The target is a ClpX-type ZB domain-containing protein from Victivallales, possibly a single domain of it. Its site combines an acidic stretch next to Trp and Cys side chains, a second acidic loop, and an arginine-rich helix end. The binder is an antibody Fv, numbered sequentially along each chain.

Target sequence: MEKRICEACHTATEDTFLTVGERENVCLECATKMANEAKAENRELEITDENGDAWFLCTWCEELFPESELRKEADLGHLCDRCIAAIHSRGERLSLEY

Starting design: VH: EVQLVESGGGLVQPDGSLRLSCAVSGYTASRGTYMNWIRQAPGKGLEWVASVNLDGDTQYNPSVKGRITISRDDSKNTFYLQMNSLRAEDTAVYYCARKDYLGQTNAFDVWGQGTLVTVSS VL: DIQLTQSPSSLSASVGDRVTITCRASQSILLGRRNFLNWYQQKPGKAPKLLIYAASRLQSGVPSRFSGSGSGTDFTLTISSLQPEDFATYYCQQDYDYPLTFGQGTKVEIK

Predicted starting complex, target first:
Amino acid sequence: MEKRICEACHTATEDTFLTVGERENVCLECATKMANEAKAENRELEITDENGDAWFLCTWCEELFPESELRKEADLGHLCDRCIAAIHSRGERLSLEY
Amino acid sequence: EVQLVESGGGLVQPDGSLRLSCAVSGYTASRGTYMNWIRQAPGKGLEWVASVNLDGDTQYNPSVKGRITISRDDSKNTFYLQMNSLRAEDTAVYYCARKDYLGQTNAFDVWGQGTLVTVSS
Amino acid sequence: DIQLTQSPSSLSASVGDRVTITCRASQSILLGRRNFLNWYQQKPGKAPKLLIYAASRLQSGVPSRFSGSGSGTDFTLTISSLQPEDFATYYCQQDYDYPLTFGQGTKVEIK
């Protein structure tokens, strides 16, 4: 895989690159930091990949995932499969949409 | 503002029973909210006892399993801790505490003042 | 069960001192980017008060002299300049899995 330069941290990496708001070519680590900062400030932030697919934070573990890898919970918002499994293993129920 | 007020503590004989109450005010319950009982024996640390959520799902510390039941009464906005077969080691201040995932802390962010349970010999 | 071990069990310090308290978990309590580790302060005769959640996030209304750090199994609570009202017992607590558990506590006393 070819390394690319993140426009936010200027580090070369082979990771996924995202558009964060109007900033293109942001590495996953920087995009995750920006997403969590926006969440802490109660700001909306649009994050998309090269295919135009939306990405969101998992509410539980606070990592970024493409929407296709997330389930939406009625109260908690987006959850990844690992966190759904972790919550279920604790004996807690979730109201997952479709 | 959320407030929690415990009541029902007192002196009880060994092998006796007692029901503690936690009255909740200033709060609209959600599925991300857990009500908890945490206890502290005199001069000792904190021990989590039990949790219940809006759906009625419960969790218990193994140390109290089979003797203690947590429940809720939605009509009174009140949570209960039924304690049976009480032992000397159950002597403690019992706190009611909220944990709320929607508040983003996922921690015990609101506590009552506590109610003392004394199991005499 | 996840055991939390605090160090030291007690300490004596003067106003203005930098104080550090450690908490070690018997297994990792990190999931993704979130550490399920909280810190509480308790004064005699009072209910505990939340200070730090998610290992490093300051609860609203808590003075900025309190900070938390660490990840996985090793965590630290720091008071940068100890004040008279900070003499209390401090507890770490995990919410990674049931049973929820607390550390044994660290008592901070005036020297």
């Amino acid at each position: 895989m070819e390394k690319r330069i993140c426009e936010a941290c200027h580090t070369a990496t082979e990771d996924t690159f995202l558009t964060v708001g109007e900033r293109e070519n942001v590495c996953l680590e920087c995009a995750t930091k920006m997403a969590n900062e926006a969440k802490a400030e109660n700001r909306e932030l649009e994050i998309t990949d090269e295919n135009g697919d939306a990405w969101f934070l998992c509410t539980w573990c606070e990592e970024l995932f493409p929407e296709s890898e997330l389930r939406k919970e009625a109260d908690l918002g987006h959850l990844c499969d690992r966190c759904i499994a972790a919550i279920h293993s604790r004996g807690e129920r979730l109201s997952l949409e479709y | 503002e959320v407030q929690l007020v415990e009541s029902g503590g007192g002196l009880v004989q060994p092998d006796g029973s007692l029901r503690l109450s936690c009255a909740v005010s200033g709060y609209t319950a959600s599925r991300g909210t857990y009500m908890n009982w945490i206890r502290q024996a005199p001069g000792k640390g904190l021990e989590w006892v039990a949790s219940v959520n809006l759906d009625g799902d419960t969790q218990y510390n193994p140390s109290v399993k089979g003797r203690i039941t947590i429940s809720r009464d939605d009509s009174k906005n009140t949570f209960y801790l039924q304690m049976n077969s009480l032992r000397a080691e159950d002597t403690a201040v019992y706190y009611c505490a909220r944990k709320d995932y929607l508040g983003q802390t996922n921690a015990f962010d609101v506590w009552g003042q506590g109610t003392l349970v004394t199991v005499s010999s | 069960d996840i055991q939390l071990t605090q160090s030291p069990s007690s300490l004596s310090a003067s106003v203005g001192d930098r104080v550090t308290i450690t908490c070690r978990a018997s297994q990792s309590i990190l999931l993704g980017r979130r550490n399920f580790l909280n810190w509480y302060q308790q004064k005699p005769g009072k209910a505990p008060k939340l200070l730090i959640y998610a290992a490093s996030r300051l609860q609203s209304g808590v003075p900025s002299r309190f900070s938390g750090s660490g990840s996985g199994t090793d965590f630290t609570l720091t008071i940068s300049s100890l004040q008279p009202e900070d003499f209390a017992t401090y507890y770490c607590q995990q919410d990674y899995d049931y049973p929820l558990t607390f550390g044994q506590g660290t008592k901070v006393e005036i020297k």

Every structure and binding outcome here comes from computer prediction, not measurement. Each mutant is built from, and compared with, the best design so far, the incumbent.

The first mutant swaps heavy-chain Tyr101 to Glu, light-chain Gly32 to Arg and light-chain Tyr98 to Val. Tyr101 lies against target Trp60 and hydrogen-bonds to Arg90, Gly32 grazes target Cys61, Glu63 and Arg82, and Tyr98 contacts target Arg90 and Glu92. It ranks far worse. No reliable pose emerges, perhaps because both rings flanking Arg90 are gone.

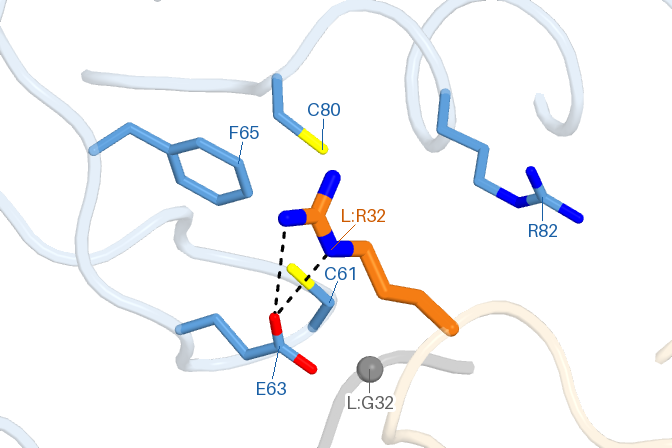
Light-chain Gly32 to Arg near target Cys61, Glu63 and Arg82, with the old residue gray, the new orange and the target blue. Only one of the repeated predictions is pictured each time, with dashes for its possible hydrogen bonds; the text counts only contacts that most of the models share.

Light-chain Tyr96 to Arg and Asp97 to Ser replace residues that only brush target Arg90. Predicted binding is weaker. Arg96 skims target Ala86 and Arg90, Ser97 makes no lasting contact, and light-chain Arg33 stops packing on target Glu62. Added positive charge near Arg90 may be unwelcome.

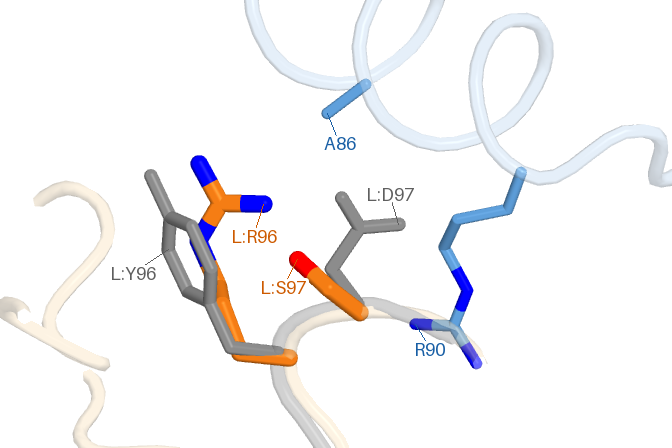
Light-chain Tyr96 to Arg and Asp97 to Ser beside target Ala86 and Arg90.

Next come heavy-chain Tyr101 to Phe, light-chain Leu31 to Pro and light-chain Phe36 to Ser. Tyr101 and Phe36 both cover target Trp60, while Leu31 rests on target Arg82 and Cys83. The mutant ranks far worse, with no dependable pose. Lost nonpolar cover, a missing hydroxyl or a proline-distorted loop could each contribute.

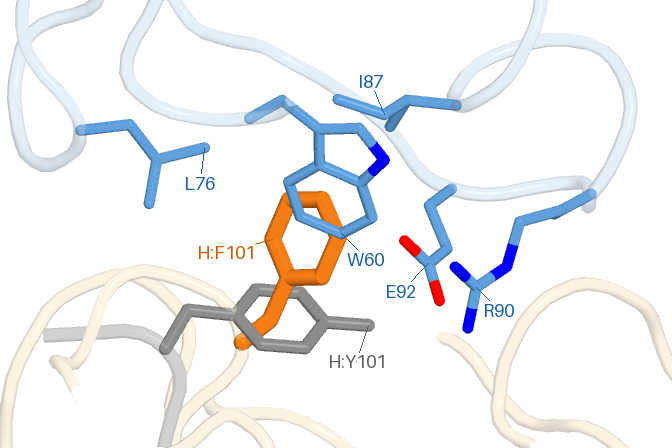
Heavy-chain Tyr101 to Phe, overlaid on the earlier pose, near target Trp60 and Arg90.

Heavy-chain Asp55 to Glu and Asp57 to Thr accompany light-chain Tyr96 to Thr, at the edge of target Arg90. Asp55 makes a backbone hydrogen bond with target Arg93, and Asp57 a salt bridge. Predicted binding is much weaker. The placement is uncertain, though removing the charge partner of Arg93 is a plausible cost.

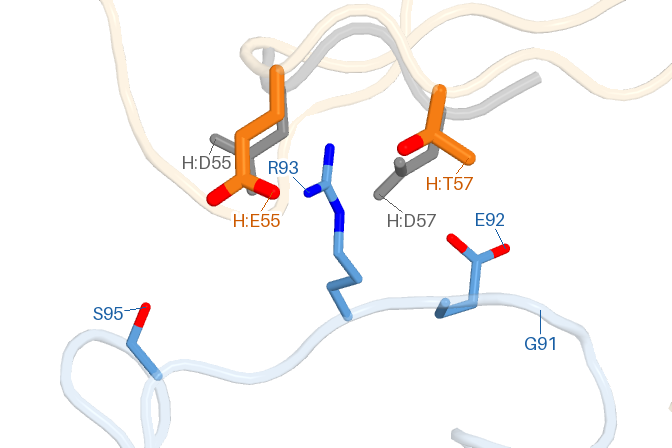
Heavy-chain Asp55 to Glu and Asp57 to Thr near target Glu92 and Arg93.

Another mutant combines heavy-chain Tyr101 to Ala with light-chain Arg33 to Val and Tyr98 to Arg. The tyrosines flank target Arg90, while Arg33 pairs with target Glu29, lies along Thr32, Glu62 and Glu63, and bonds backbone to backbone with Cys61. It ranks worse. Ala101 leaves Trp60 and Arg90, Val33 loses Glu29 and Thr32, and Arg98 bridges to Glu92 but crowds the like-charged Arg90. The new bridge apparently cannot repay these costs.

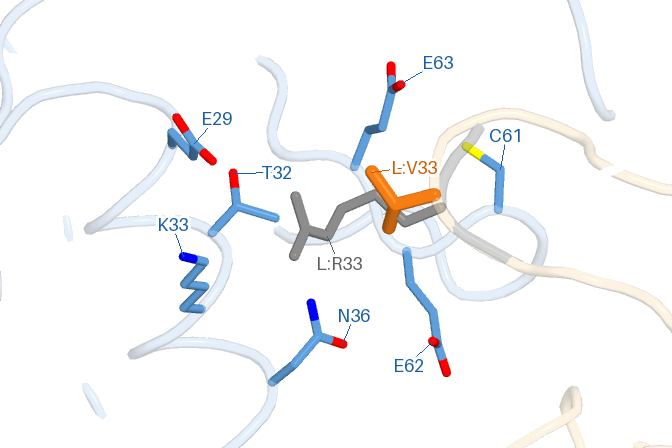
Light-chain Arg33 to Val among target Glu29, Thr32, Glu62 and Glu63.

Heavy-chain Arg31 to Gln joins light-chain Arg33 to His and Tyr98 to Asp. Arg31 pairs with target Glu73 and Asp75, Arg33 with Glu29, and Tyr98 hydrogen-bonds to Glu92. Predicted binding is far weaker, and no trustworthy pose results. All three swaps shift charge in the negative direction near target acids, a possible cause.

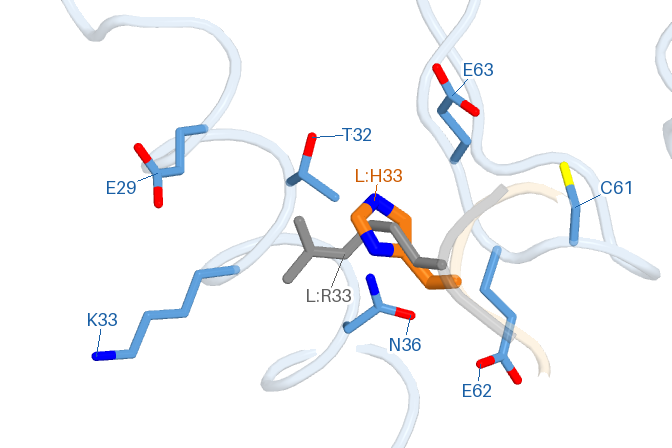
Light-chain Arg33 to His among target Glu29, Thr32, Glu62 and Glu63.

Heavy-chain Asp55 to Tyr and light-chain Arg57 to Lys alter a residue bonded through backbone to target Arg93 and one paired with target Glu62. This mutant ranks better and becomes the incumbent. Tyr55 packs against Arg93, and Lys57 keeps the salt bridge. Aromatic rings suit arginine's flat, charged group, which may explain the gain, although neither swap is tested alone.

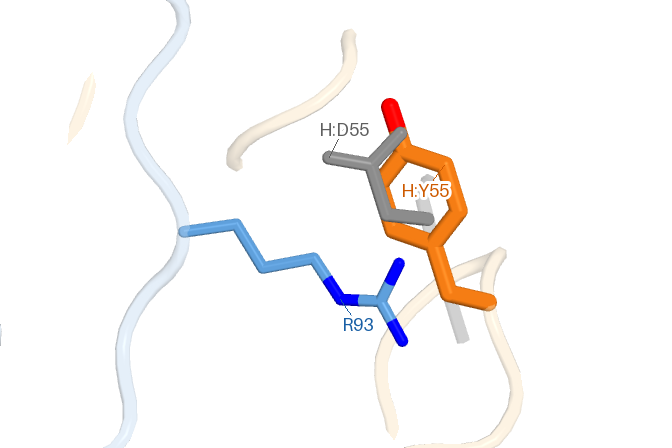
Heavy-chain Asp55 to Tyr beside target Arg93.

Heavy-chain Gly32, which has no stable contact, goes to Arg, and light-chain Tyr96, now bonded through backbone to target Arg90, goes to Leu. The ranking holds about level, so the incumbent stays. Arg32 reaches target Asp75 and Leu96 keeps the bond, but salt bridges from heavy-chain Arg31 to Glu73 and light-chain Asp95 to Arg90 disappear. Gains and losses seem to cancel.

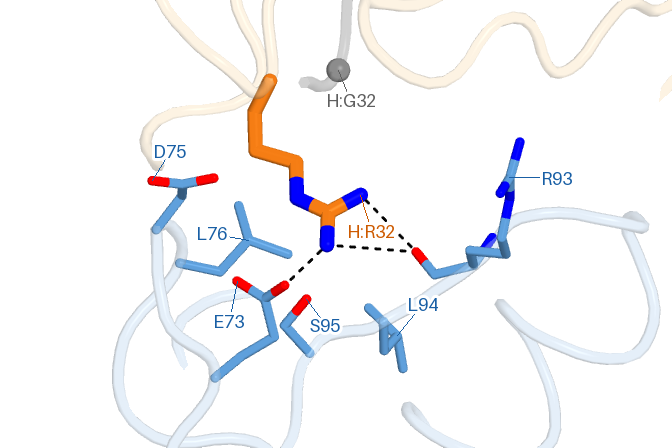
Heavy-chain Gly32 to Arg near target Glu73, Asp75 and Arg93.

Heavy-chain Gly32 to Arg returns with heavy-chain Tyr34 to Arg and light-chain Arg33 to Lys. Tyr34 hydrogen-bonds to target Glu92, and Arg33 spans target Glu29 to Glu63. Predicted binding is essentially unchanged. Arg32 contacts Asp75 and the Arg93 backbone, Arg34 bridges to Glu92, and heavy-chain Asn106 meets Trp60. Losing the bridges from position 33 to Glu29 and light-chain Asp95 to Arg90 may offset this.

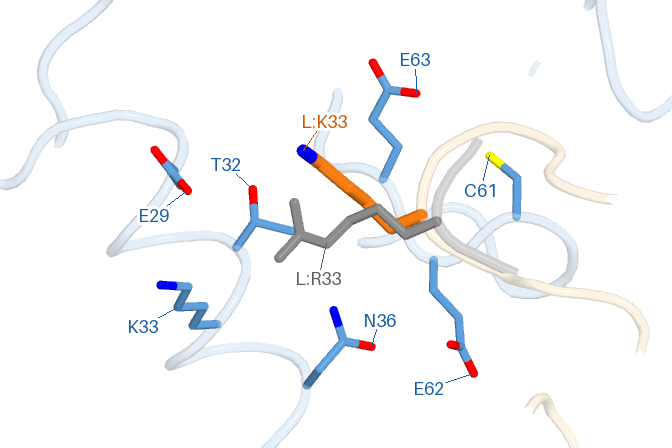
Light-chain Arg33 to Lys among target Glu29, Thr32, Glu62 and Glu63.

Light-chain Leu31 to Gln, Arg34 to Trp and Asp95 to Gln change the partners of target Arg82 and Cys83, of Cys61 and Glu62, and of Arg90, respectively. The result ranks far worse. Without a credible pose, one can only suspect the loss of a nonpolar contact and two complementary charges.

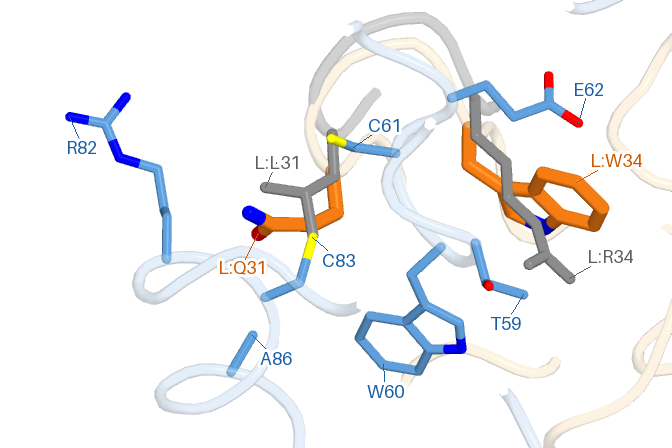
Light-chain Leu31 to Gln and Arg34 to Trp near target Cys61, Glu62, Arg82 and Cys83.

Heavy-chain Gly32 to Arg and light-chain Arg33 to Lys now appear as a pair, replacing a noncontacting residue and the partner of target Glu29. The mutant ranks about the same. Lys33 retains Glu29, heavy-chain Tyr101 bonds to target Glu92, and Arg32 bridges to Glu73 and Asp75. Heavy-chain Arg31 loses Glu73, so the neighboring arginines may simply trade roles.

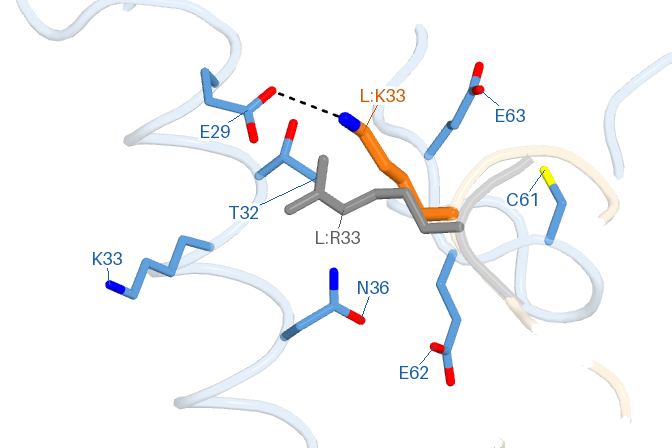
Light-chain Arg33 to Lys near target Glu29, Cys61, Glu62 and Glu63.

Heavy-chain Tyr55, packed on target Arg93, reverts to Asp, while light-chain Tyr96, bonded to target Arg90, goes to Glu. Predicted binding weakens. Asp55 trades packing for its former backbone bond, Glu96 hardly reaches Arg90, and light-chain Arg34 nears the like-charged target Lys39. This fits a useful role for Tyr55 without isolating it.

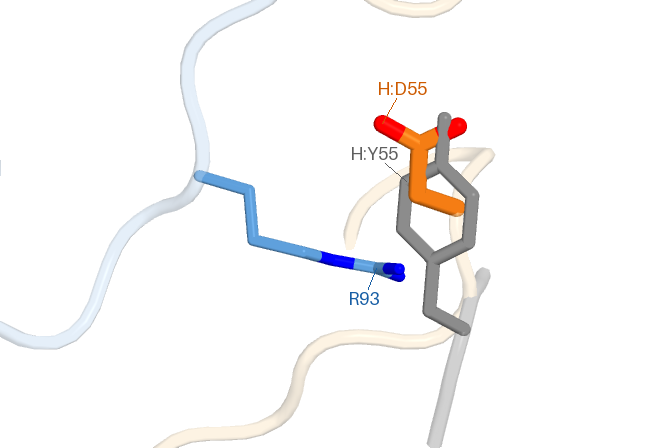
Heavy-chain Tyr55 to Asp beside target Arg93.

A heavy-chain mutant carries Gly32 to Arg, Tyr34 to Arg and Asn106 to His. Gly32 has no steady partner, Tyr34 contacts target Glu92, and Asn106 grazes target Trp60. Predicted binding is stronger, making this the incumbent. Arg34 bridges Asp75 and Glu92, Arg32 only brushes Asp75, and His106 packs on Trp60 while bonding to the Thr59 backbone. Heavy-chain Gln104 gains the target Lys39 backbone, and Arg31 loses Glu73. Since both arginines appeared earlier without a gain, His106 is a likely contributor.

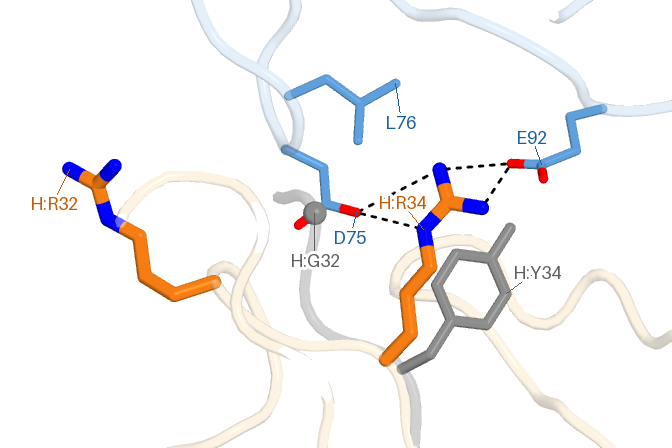
Heavy-chain Gly32 to Arg and Tyr34 to Arg near target Asp75, Leu76 and Glu92, with the old binder overlaid on the new pose.

Heavy-chain Arg31 to Gly and Leu102 to Arg come with light-chain Gly32 to Ser. Arg31 now just skims target Ala74 and Asp75, Leu102 packs on Asp75 and Leu76, and Gly32 grazes Cys61, Glu63 and Arg82. The mutant ranks far worse. Gly31 loses contact, Arg102 adds a bond to the Asp75 backbone, and Ser32 bonds to Glu63. However, light-chain Arg33 and Arg34 lose their backbone bonds to Cys61, suggesting that their loop is displaced.

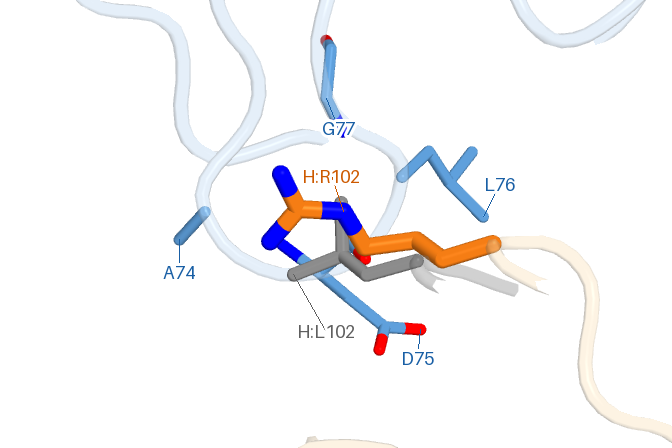
Heavy-chain Leu102 to Arg beside target Asp75 and Leu76.

Heavy-chain Thr33 to Arg, at the fringe of target Asp75, is combined with light-chain Arg33 to Asn and Phe36 to Met, partners of target Glu29 and Trp60. Predicted binding falls sharply. The new arginine finds no steady partner, and Asn33 keeps only Cys61 and Glu62. Met36 still touches Trp60, but heavy-chain His106 slips to Thr59 and light-chain Asp95 loses its Arg90 bridge. Thinner packing and lost charge pairing probably both matter.

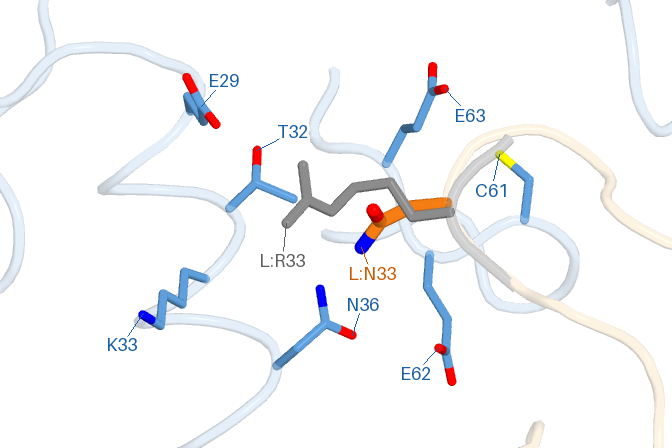
Light-chain Arg33 to Asn among target Glu29, Cys61, Glu62 and Glu63.

Heavy-chain Asp57 to Tyr, heavy-chain Gln59 to Glu and light-chain Arg33 to Gln follow. Asp57 pairs with target Arg93, Gln59 brushes Arg90 and Gly91, and Arg33 pairs with Glu29. This ranks far worse. Tyr57 packs on Gly91 and Arg93 and hydrogen-bonds to the latter, Glu59 barely reaches Arg90, and Gln33 keeps its packing. Both salt bridges are gone, suggesting that neutral contacts substitute poorly here.

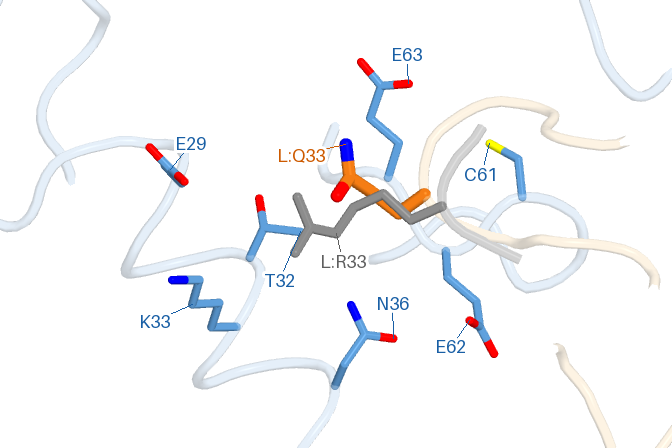
Light-chain Arg33 to Gln among target Glu29, Thr32, Glu62 and Glu63.

Heavy-chain Lys99 to Thr joins light-chain Arg33 to Lys and Tyr96 to Leu. Lys99 has no stable contact, Arg33 spans target Glu29 to Glu63, and Tyr96 bonds through backbone to target Arg90. The mutant ranks better and takes over as incumbent. Thr99 remains out of contact, Lys33 holds Cys61, Glu62 and Glu63 but not Glu29, and Leu96 keeps its bond. Light-chain Asp95 loses its Arg90 bridge and Tyr98 its Glu92 bond, so the contacts do not explain the gain. Lys99 sat near Arg90 in the starting design, so reduced repulsion is one possibility.

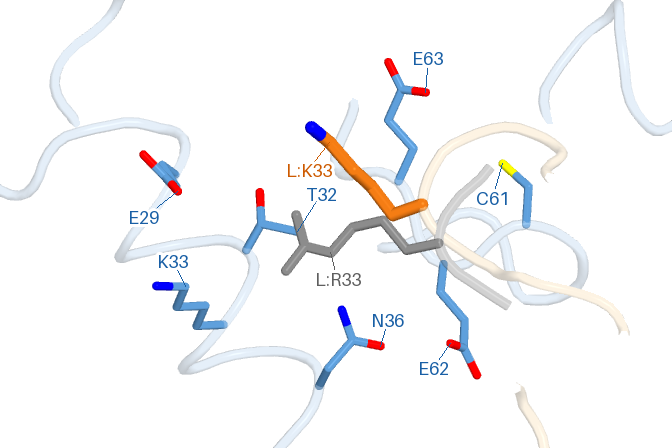
Light-chain Arg33 to Lys beside target Cys61, Glu62 and Glu63.

This mutant is the best overall, ranking far better than the start with a confidently predicted interface. It carries heavy-chain Arg32, Arg34, Tyr55, Thr99 and His106, and light-chain Lys33, Lys57 and Leu96.

Final design: VH: EVQLVESGGGLVQPDGSLRLSCAVSGYTASRRTRMNWIRQAPGKGLEWVASVNLYGDTQYNPSVKGRITISRDDSKNTFYLQMNSLRAEDTAVYYCARTDYLGQTHAFDVWGQGTLVTVSS VL: DIQLTQSPSSLSASVGDRVTITCRASQSILLGKRNFLNWYQQKPGKAPKLLIYAASKLQSGVPSRFSGSGSGTDFTLTISSLQPEDFATYYCQQDLDYPLTFGQGTKVEIK

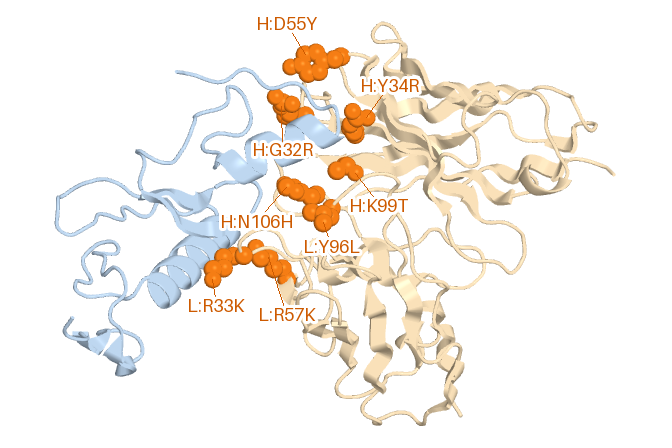
The final complex, with the target pale blue, the binder pale orange and side chains that differ from the start as orange spheres.

The predictions favor rings around target Trp60 and Arg90, supplied by heavy-chain Tyr101 and His106 and light-chain Phe36 and Tyr98, with nonpolar light-chain Leu31 against target Arg82 and Cys83. Target Arg93 suits an aromatic at heavy-chain 55 together with an acid at 57. The acidic patches suit positive side chains: heavy-chain 31, 32 and 34 facing target Glu73, Asp75 and Glu92, and light-chain 33, 34 and 57 around target Glu62, with the backbone bonds to Cys61 intact.

The predictions disfavor replacing heavy-chain Tyr101 or Asp57, neutralizing light-chain 33, or placing either charge at light-chain 96. Because the swaps always come in groups, these preferences are inferences from recurring patterns.